User: Two sequences first, each numbered sequentially from its first residue.
Target, bacterial thioredoxin: MAQDAKYVTLTDSNFEQEVLKSDVPVLVDFWAAWCGPCRVIAPVIDELAEEFEGRAKVAKMDVDHNPQTPMAYGIRSIPTLLFFKDGQVVDQMIGGSPSMKKALAAKLEALTAQATA
Starting nanobody: QVQLQESGGGLVQAGGSLRLSCTASGRTSGINGMGWFRQAPGKDREFVAAIRWSDGDTDNAGSVKGRFTISRDNAKNTVYLQMNSLKPEDTAVYYCAALVEREDNPYAAEMYWGQGTQVTVSS

Predicted starting complex, target first:
């Protein structure tokens, strides 16, 4: 099923290892179950995780159950998508527009190209 | 902006019931959902339950499933938390929360918090 998708589930406990110490770029989706726009982009996140497997890490963090990391990064709106490279936030997109897959893919593609160059 | 006002907290014996209410005021047309969190002394704030405004779908924390029921009255911009079979472990300050669509980005929601209402469950 789609729940076996290639994205990584983040917690306050594993964020450093999975995101900050990642050898590839990481896209982090900060979300909550009762957030309408978050549900709109959930299939897009699943597709990106599969599309970029091995080249970038796609991950999700539930802000209801993991309060520390969202606070540390100043997450005030959801969904918020942060792009990490080499342990640093390098880009972001805020909001769950139905049309945002193309923009997200382009940003990830650019980051993976820099990593291979 | 949105303001949230909780009511219905208090002292109750284990096994008892309470009903919390929370009413939103201000820019309520953008509400995406409302819910409840709680915080016991010395612990992090914990998700309890939420209801999505568009379709009434609910989500409950495992620790309260079967005992707490969230419901809503859209016309009054009010959410309710019916708490049954209360345990001393449910003692906490209960915070109402609302996810409200941003004015400058309708595809994003921002969380607003009430001041909290104390629930104390004695054994």
């Amino acid at each position: 099923m789609a729940q076996d998708a290639k994205y990584v589930t983040l917690t306050d406990s594993n964020f450093e290892q999975e995101v900050l110490k990642s050898d590839v770029p990481v896209l982090v989706d900060f979300w909550a179950a009762w957030c309408g726009p978050c549900r709109v982009i959930a299939p897009v996140i699943d597709e990106l995780a599969e599309e970029f497997e091995g080249r970038a890490k796609v991950a999700k963090m539930d802000v209801d159950h993991n309060p520390q990391t969202p606070m540390a990064y100043g997450i005030r709106s959801i969904p918020t998508l942060l792009f990490f490279k080499d342990g640093q936030v390098v880009d972001q997109m805020i909001g769950g527009s139905p049309s945002m897959k193309k923009a997200l893919a382009a940003k990830l593609e650019a980051l993976t190209a820099q990593a291979t160059a | 902006q949105v303001q949230l006002q909780e009511s219905g907290g208090g002292l109750v014996q284990a096994g008892g019931s309470l009903r919390l209410s929370c009413t939103a005021s201000g820019r309520t047309s953008g509400i995406n959902g409302m819910g409840w969190f709680r915080q016991a002394p010395g612990k992090d704030r914990e998700f309890v339950a939420a209801i999505r405004w568009s379709d009434g779908d609910t989500d409950n924390a495992g620790s309260v499933k079967g005992r707490f029921t969230i419901s809503r009255d859209n016309a009054k911009n009010t959410v309710y938390l019916q708490m049954n079979s209360l345990k001393p472990e449910d003692t906490a300050v209960y915070y109402c929360a609302a996810l409200v669509e941003r004015e400058d980005n309708p595809y994003a929601a921002e969380m607003y918090w009430g001041q909290g209402t104390q629930v104390t469950v004695s054994s």
Every structure, gain, loss or neutral effect discussed here is a computed estimate, not a measurement. The first design makes two replacements, N32L in CDR1 and A109K in CDR3. What happens?

Expert: In the starting nanobody, N32 lightly touches the target's W34, G36 and P37, while A109 pairs backbone to backbone with the target's I78. The pair brings a large predicted loss, so the incumbent is unchanged. The model gives no reliable placement for L32 or K109, so the contacts can't explain the result or divide the blame.

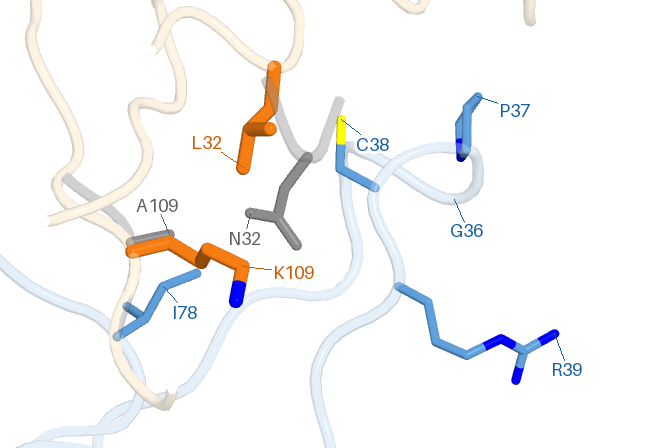
N32L and A109K near target residues G36, P37, C38, R39 and I78, with old side chains gray, new ones orange and the target blue. Only one of the repeated predictions is pictured each time, with dashes for its possible hydrogen bonds; the text counts only contacts that most of the models share.

User: Next is A50F in CDR2 plus A108Y in CDR3. Both swap a small alanine for an aromatic ring.

Expert: A50 sits against the target's W34, and A108 only grazes S77, I78, I94 and G95. Together the replacements are expected to hurt badly, and neither is kept. Both rings do find contacts: F50 with A33 and W34, Y108 with S77, G95 and I94. But the binder's R102 loses its hydrogen bond to S77, and N105 loses one to the backbone of I94. Perhaps the added bulk disturbs those polar neighbors.

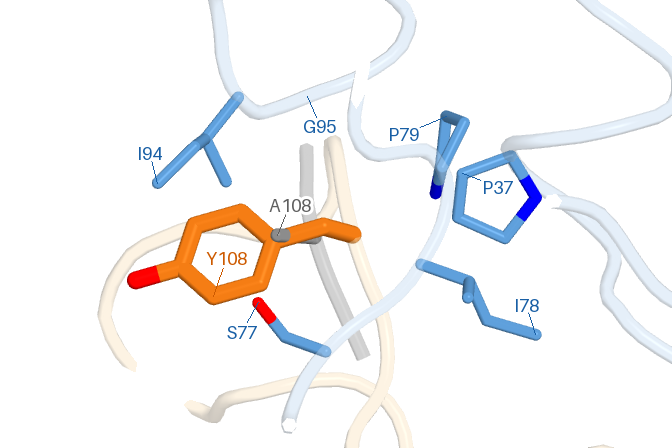
A108Y beside target residues P37, S77, I78, P79, I94 and G95.

User: Now a single replacement in CDR3, A98L. What does A98 do beforehand?

Expert: Very little: it has slight contact with the target's W34. Computed binding goes up, and L98 is carried forward. Yet L98 also just brushes W34, so the listed contacts don't account for the gain.

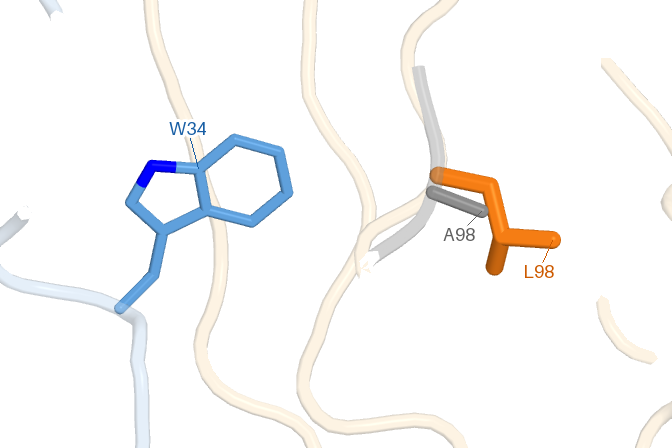
A98L near target residue W34.

User: With L98 in place, the next design combines M34V in CDR1 with P106F in CDR3.

Expert: M34 lightly touches the target's W34, and P106 does the same to P37. This is a large predicted loss, and the incumbent stands. V34 and F106 keep the same faint contacts as before, and M111 of the binder even gains a backbone hydrogen bond with the target's R76. Nothing in the contacts explains the drop, and the two replacements can't be separated.

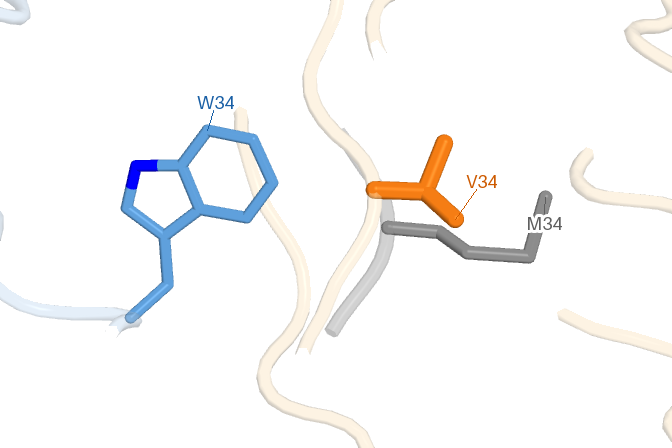
M34V near target residue W34.

User: What about R102T plus A109V, both in CDR3?

Expert: R102 hydrogen-bonds to the target's S77, and A109 has its backbone pairing with I78. The design is expected to hurt, and the incumbent remains. V109 keeps the backbone pairing and adds contact with P37 and I78, but T102 has no lasting contact with the target. Threonine is shorter than arginine, so it may simply not reach S77. This design alone can't say how much each replacement costs.

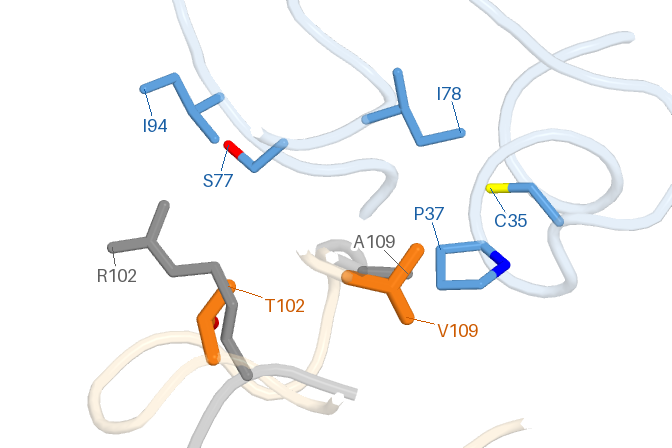
R102T and A109V near target residues C35, P37, S77, I78 and I94.

User: The next one pairs G35P in CDR1 with L99K in CDR3, putting a positive charge where a greasy side chain was.

Expert: G35 has only a light touch on the target's W34, whereas L99 nestles against W34, C35 and I78. Computed binding goes down sharply, so neither replacement is kept. K99 forms a salt bridge with the target's D64 and still touches I78, but gives up W34 and C35. P35 now rests against D64. The new salt bridge evidently doesn't make up for whatever the pair costs, and which replacement does the harm is unresolved.

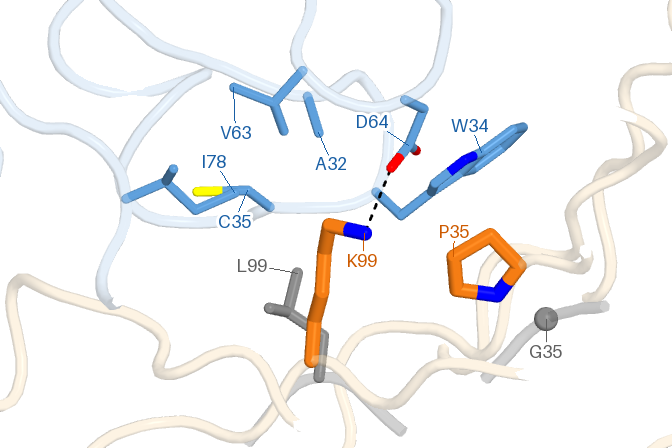
G35P and L99K near target residues A32, W34, C35, V63, D64 and I78.

User: A109D comes alone this time, so position 109 gets a negative charge.

Expert: The alanine there contributes its backbone pairing with the target's I78. Aspartate brings a large predicted loss, and A109 stays. D109 retains the pairing, but its side chain lies against P37, and the binder's R52 loses a hydrogen bond to the backbone of the target's A33. A likely factor is that a charged group gains little beside a nonpolar proline.

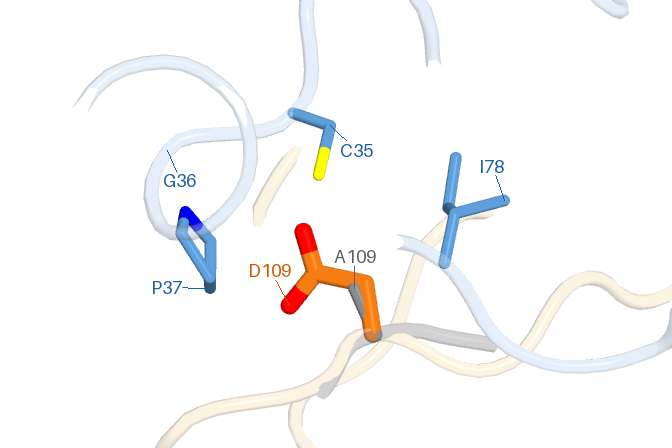
A109D near target residues C35, G36, P37 and I78.

User: And A109V by itself, without R102T?

Expert: Again the starting point is A109's backbone pairing with I78. Valine alone is expected to hurt, plainly though not drastically, and it is dropped. It keeps the pairing and gains contact with C35, P37 and I78, while R52 lets go of W34 and L99 lets go of I78. Valine's extra bulk may push these neighbors aside. So A109V is unfavorable even without R102T.

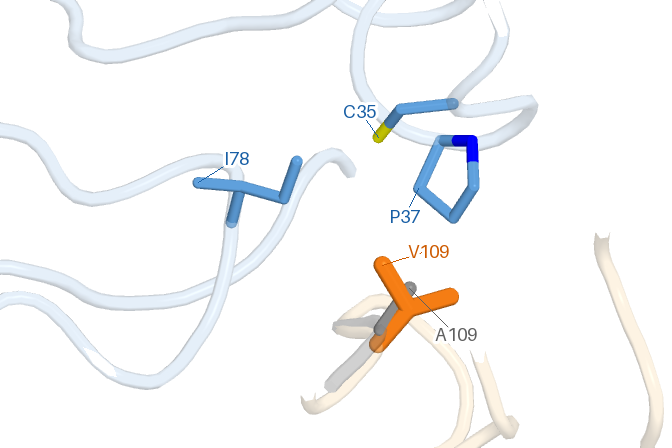
A109V near target residues C35, P37 and I78.

User: Now L99G and A109D together, one replacement removing a side chain and the other adding a charge.

Expert: L99 fills the space by the target's W34, C35 and I78, and A109 is paired with I78 through its backbone. The combination is a predicted gain, so G99 and D109 both join L98 in the incumbent. G99 merely grazes W34. D109 keeps its backbone pairing but now sits against W34, and the binder's D59 gains a hydrogen bond to the target's H65. With leucine gone, there may be room for D109 beside W34. A109D alone was unfavorable, so the benefit depends on L99G, which has not been tested by itself.

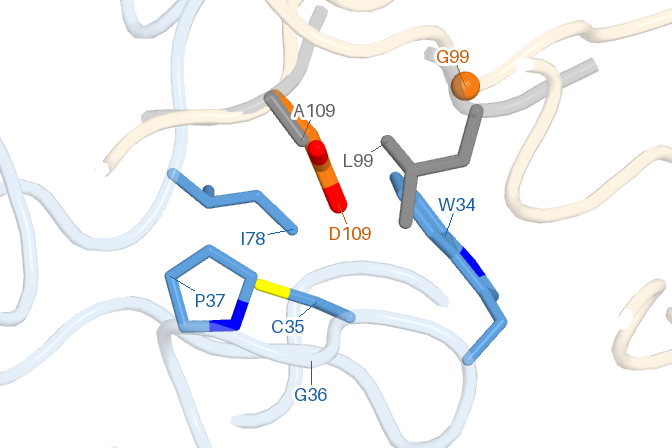
L99G and A109D near target residues W34, C35, G36, P37 and I78.

User: From that incumbent, G33V in CDR1. Does valine find anything to touch?

Expert: G33 has only faint contact with the target's W34. V33 does press against that tryptophan, yet the result is a large predicted loss, and G33 stays. The binder's R52 loses both its contact with W34 and its hydrogen bond to the backbone of the target's A33. Valine may be taking space that R52 needs.

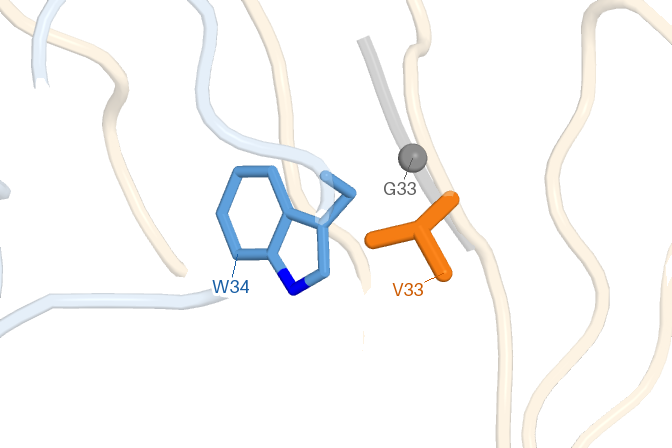
G33V near target residue W34.

User: D59L in CDR2 swaps a charge for a greasy side chain. D59 has the target's D62 nearby, doesn't it?

Expert: Yes, a like charge, but D59 also hydrogen-bonds to the target's H65. Computed binding falls steeply, and D59 is retained. L59 still touches H65 but cannot hydrogen-bond through its side chain, which probably matters more than relief from D62. A hydrogen bond from the binder's E110 to S77 disappears too.

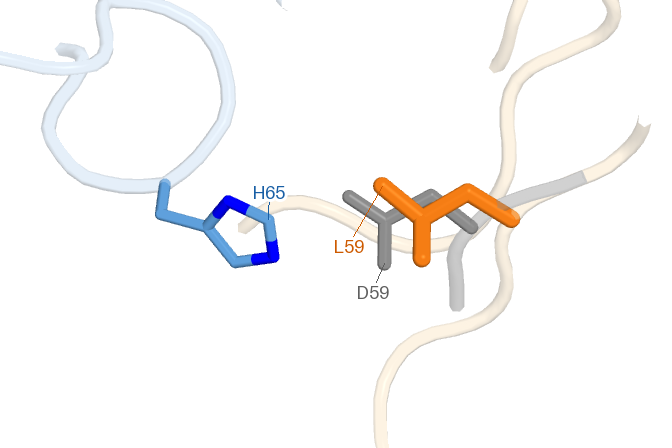
D59L near target residue H65.

User: Next, N32Q in CDR1 plus E101R in CDR3.

Expert: N32 barely meets the target's W34, and E101 has no lasting contact. The pair is expected to help, so Q32 and R101 are carried forward. Q32 now lies against W34, and R101 against P37. Both side chains are longer than the ones they replace, which may be how they reach the target. Their separate contributions are unknown.

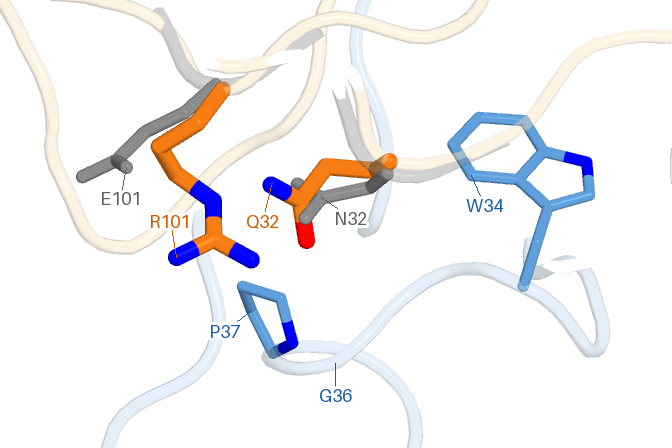
N32Q and E101R near target residues W34, G36 and P37.

User: The following design replaces Q32 with phenylalanine and G99 with methionine: Q32F + G99M.

Expert: Q32 rests on the target's W34, which G99 only skims. A large predicted loss follows, and the incumbent holds. F32 drops back to a faint touch on P37. M99 reaches W34, C35 and I78, but D109 now contacts P37 and the backbone of G36, and R52 loses its hydrogen bond to the backbone of A33. One plausible cause is that methionine crowds D109, though F32 may contribute.

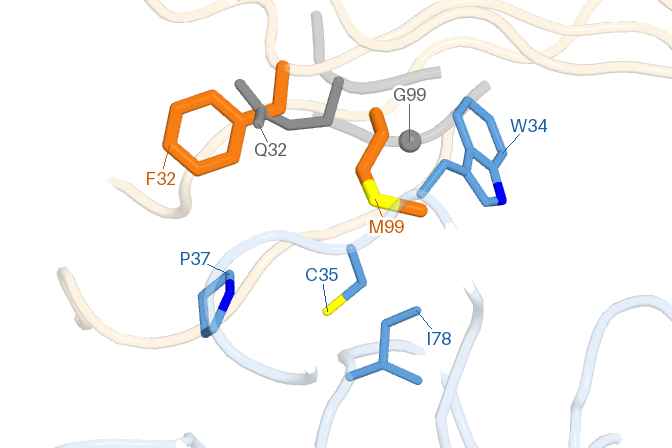
Q32F and G99M near target residues W34, C35, P37 and I78.

User: Then G99L alone, with Q32 left in place.

Expert: G99's slight contact with W34 becomes a broad one with W34, C35 and I78. Even so, the design is expected to hurt severely, and glycine stays. Q32 loses W34, and D109 gains contact with P37. Here position 99 is isolated, and bulk beside D109 again looks costly.

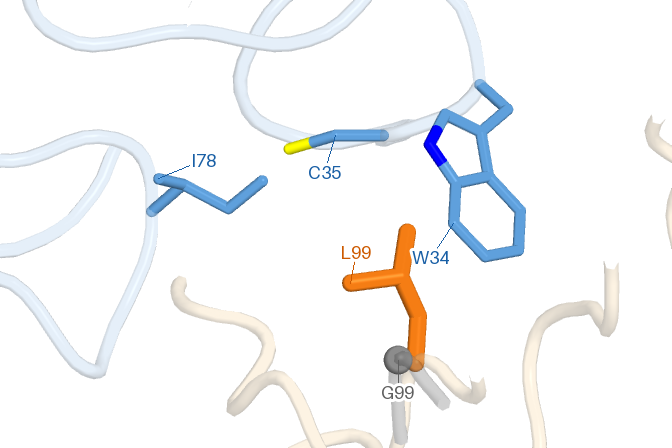
G99L near target residues W34, C35 and I78.

User: Does a branched side chain behave differently? Take G99I.

Expert: Starting from the same faint touch on W34, isoleucine also gives a large predicted loss, so G99 remains. I99 meets W34 and C35, while Q32 loses W34 and the backbone of the binder's R45 loses its hydrogen bond to Q68. As with leucine, the side chain's size may displace better-placed neighbors.

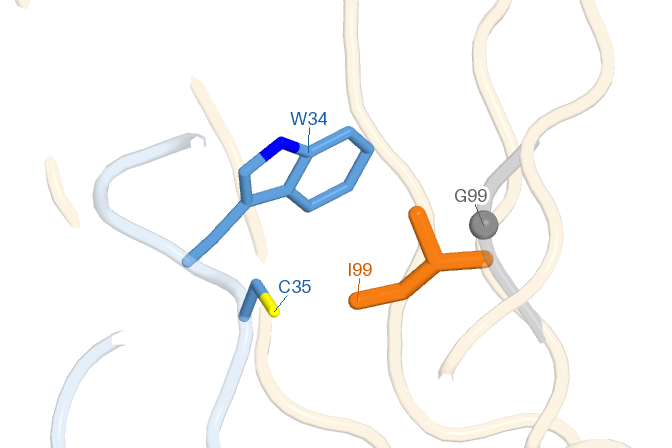
G99I near target residues W34 and C35.

User: Now R101I plus M111E, both in CDR3.

Expert: R101 sits against the target's P37. M111 covers W34, I75, R76 and I78, and also pairs with R76 through its backbone. Computed binding drops heavily, and both residues stay. The new side chains have no dependable modelled position. Glutamate's charge would suit the greasy surroundings of M111 poorly, a likely but unisolated cause.

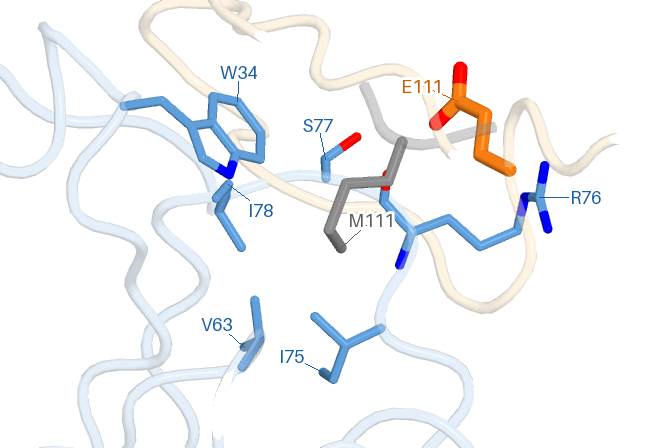
M111E laid onto the earlier design's pose, near target residues W34, V63, I75, R76, S77 and I78.

User: And Y107D + D109K, again in CDR3?

Expert: Y107 lies along the target's G95, G96 and S97 and pairs with G96 through its backbone; D109 touches W34 and pairs with I78. The two replacements bring a large predicted loss, and the incumbent is kept. Neither new residue is placed reliably. Aspartate lacks tyrosine's broad ring, which may be part of the cost, but the two effects can't be separated.

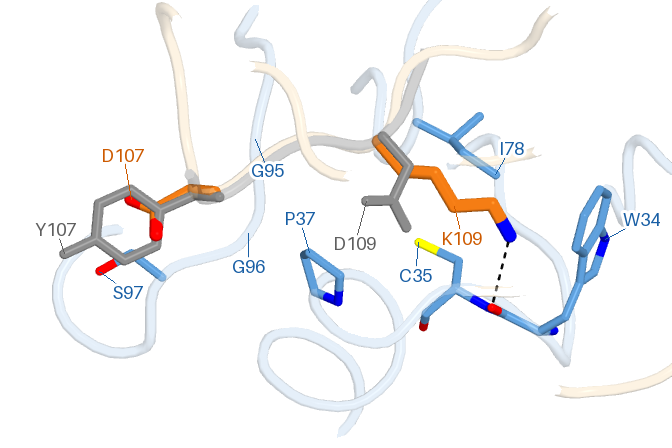
Y107D and D109K near target residues W34, C35, P37, I78, G95, G96 and S97.

User: Which design is best overall, and how does it compare with the start?

Expert: The best is the incumbent carrying N32Q, A98L, L99G, E101R and A109D, with a large predicted gain over the starting nanobody.
Best design: QVQLQESGGGLVQAGGSLRLSCTASGRTSGIQGMGWFRQAPGKDREFVAAIRWSDGDTDNAGSVKGRFTISRDNAKNTVYLQMNSLKPEDTAVYYCALGVRREDNPYADEMYWGQGTQVTVSS

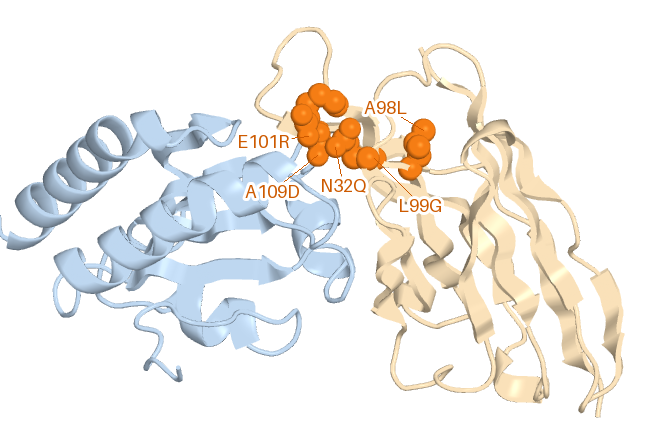
The whole final complex, with thioredoxin pale blue, the nanobody pale orange and the side chains that differ from the start as orange spheres.

User: So what does this target want from a binder?

Expert: The predictions favor a CDR3 that lies along the target's W34, R76 to I78 and G95 to S97, with CDR1, CDR2 and the framework supporting it.

Position 109 needs its backbone pairing with I78, but that isn't enough: valine keeps it and still loses. Aspartate is favored only with glycine at 99. Beside D109, leucine and isoleucine at 99 are each unfavorable, and methionine is too in a joint design. More contact is therefore not automatically better.

Position 107 suits a broad aromatic against the glycines, and 111 a greasy side chain near W34 and I78, though both lessons come from joint replacements. R102 offers a hydrogen bond to S77, and E110 a salt bridge to R76. At 101, arginine can rest on P37.

In CDR1, glutamine at 32 reaches W34, and glycine at 33 should stay small. In CDR2, D59 should keep its hydrogen bond to H65, and R52 its bond to the backbone of A33. Framework residues F37 and F47 cover D64, an arrangement left untested here.

What to avoid is bulk at 33 or 99, loss of the polar group at 59, and, more tentatively, lysine at 109 or a negative charge at 111.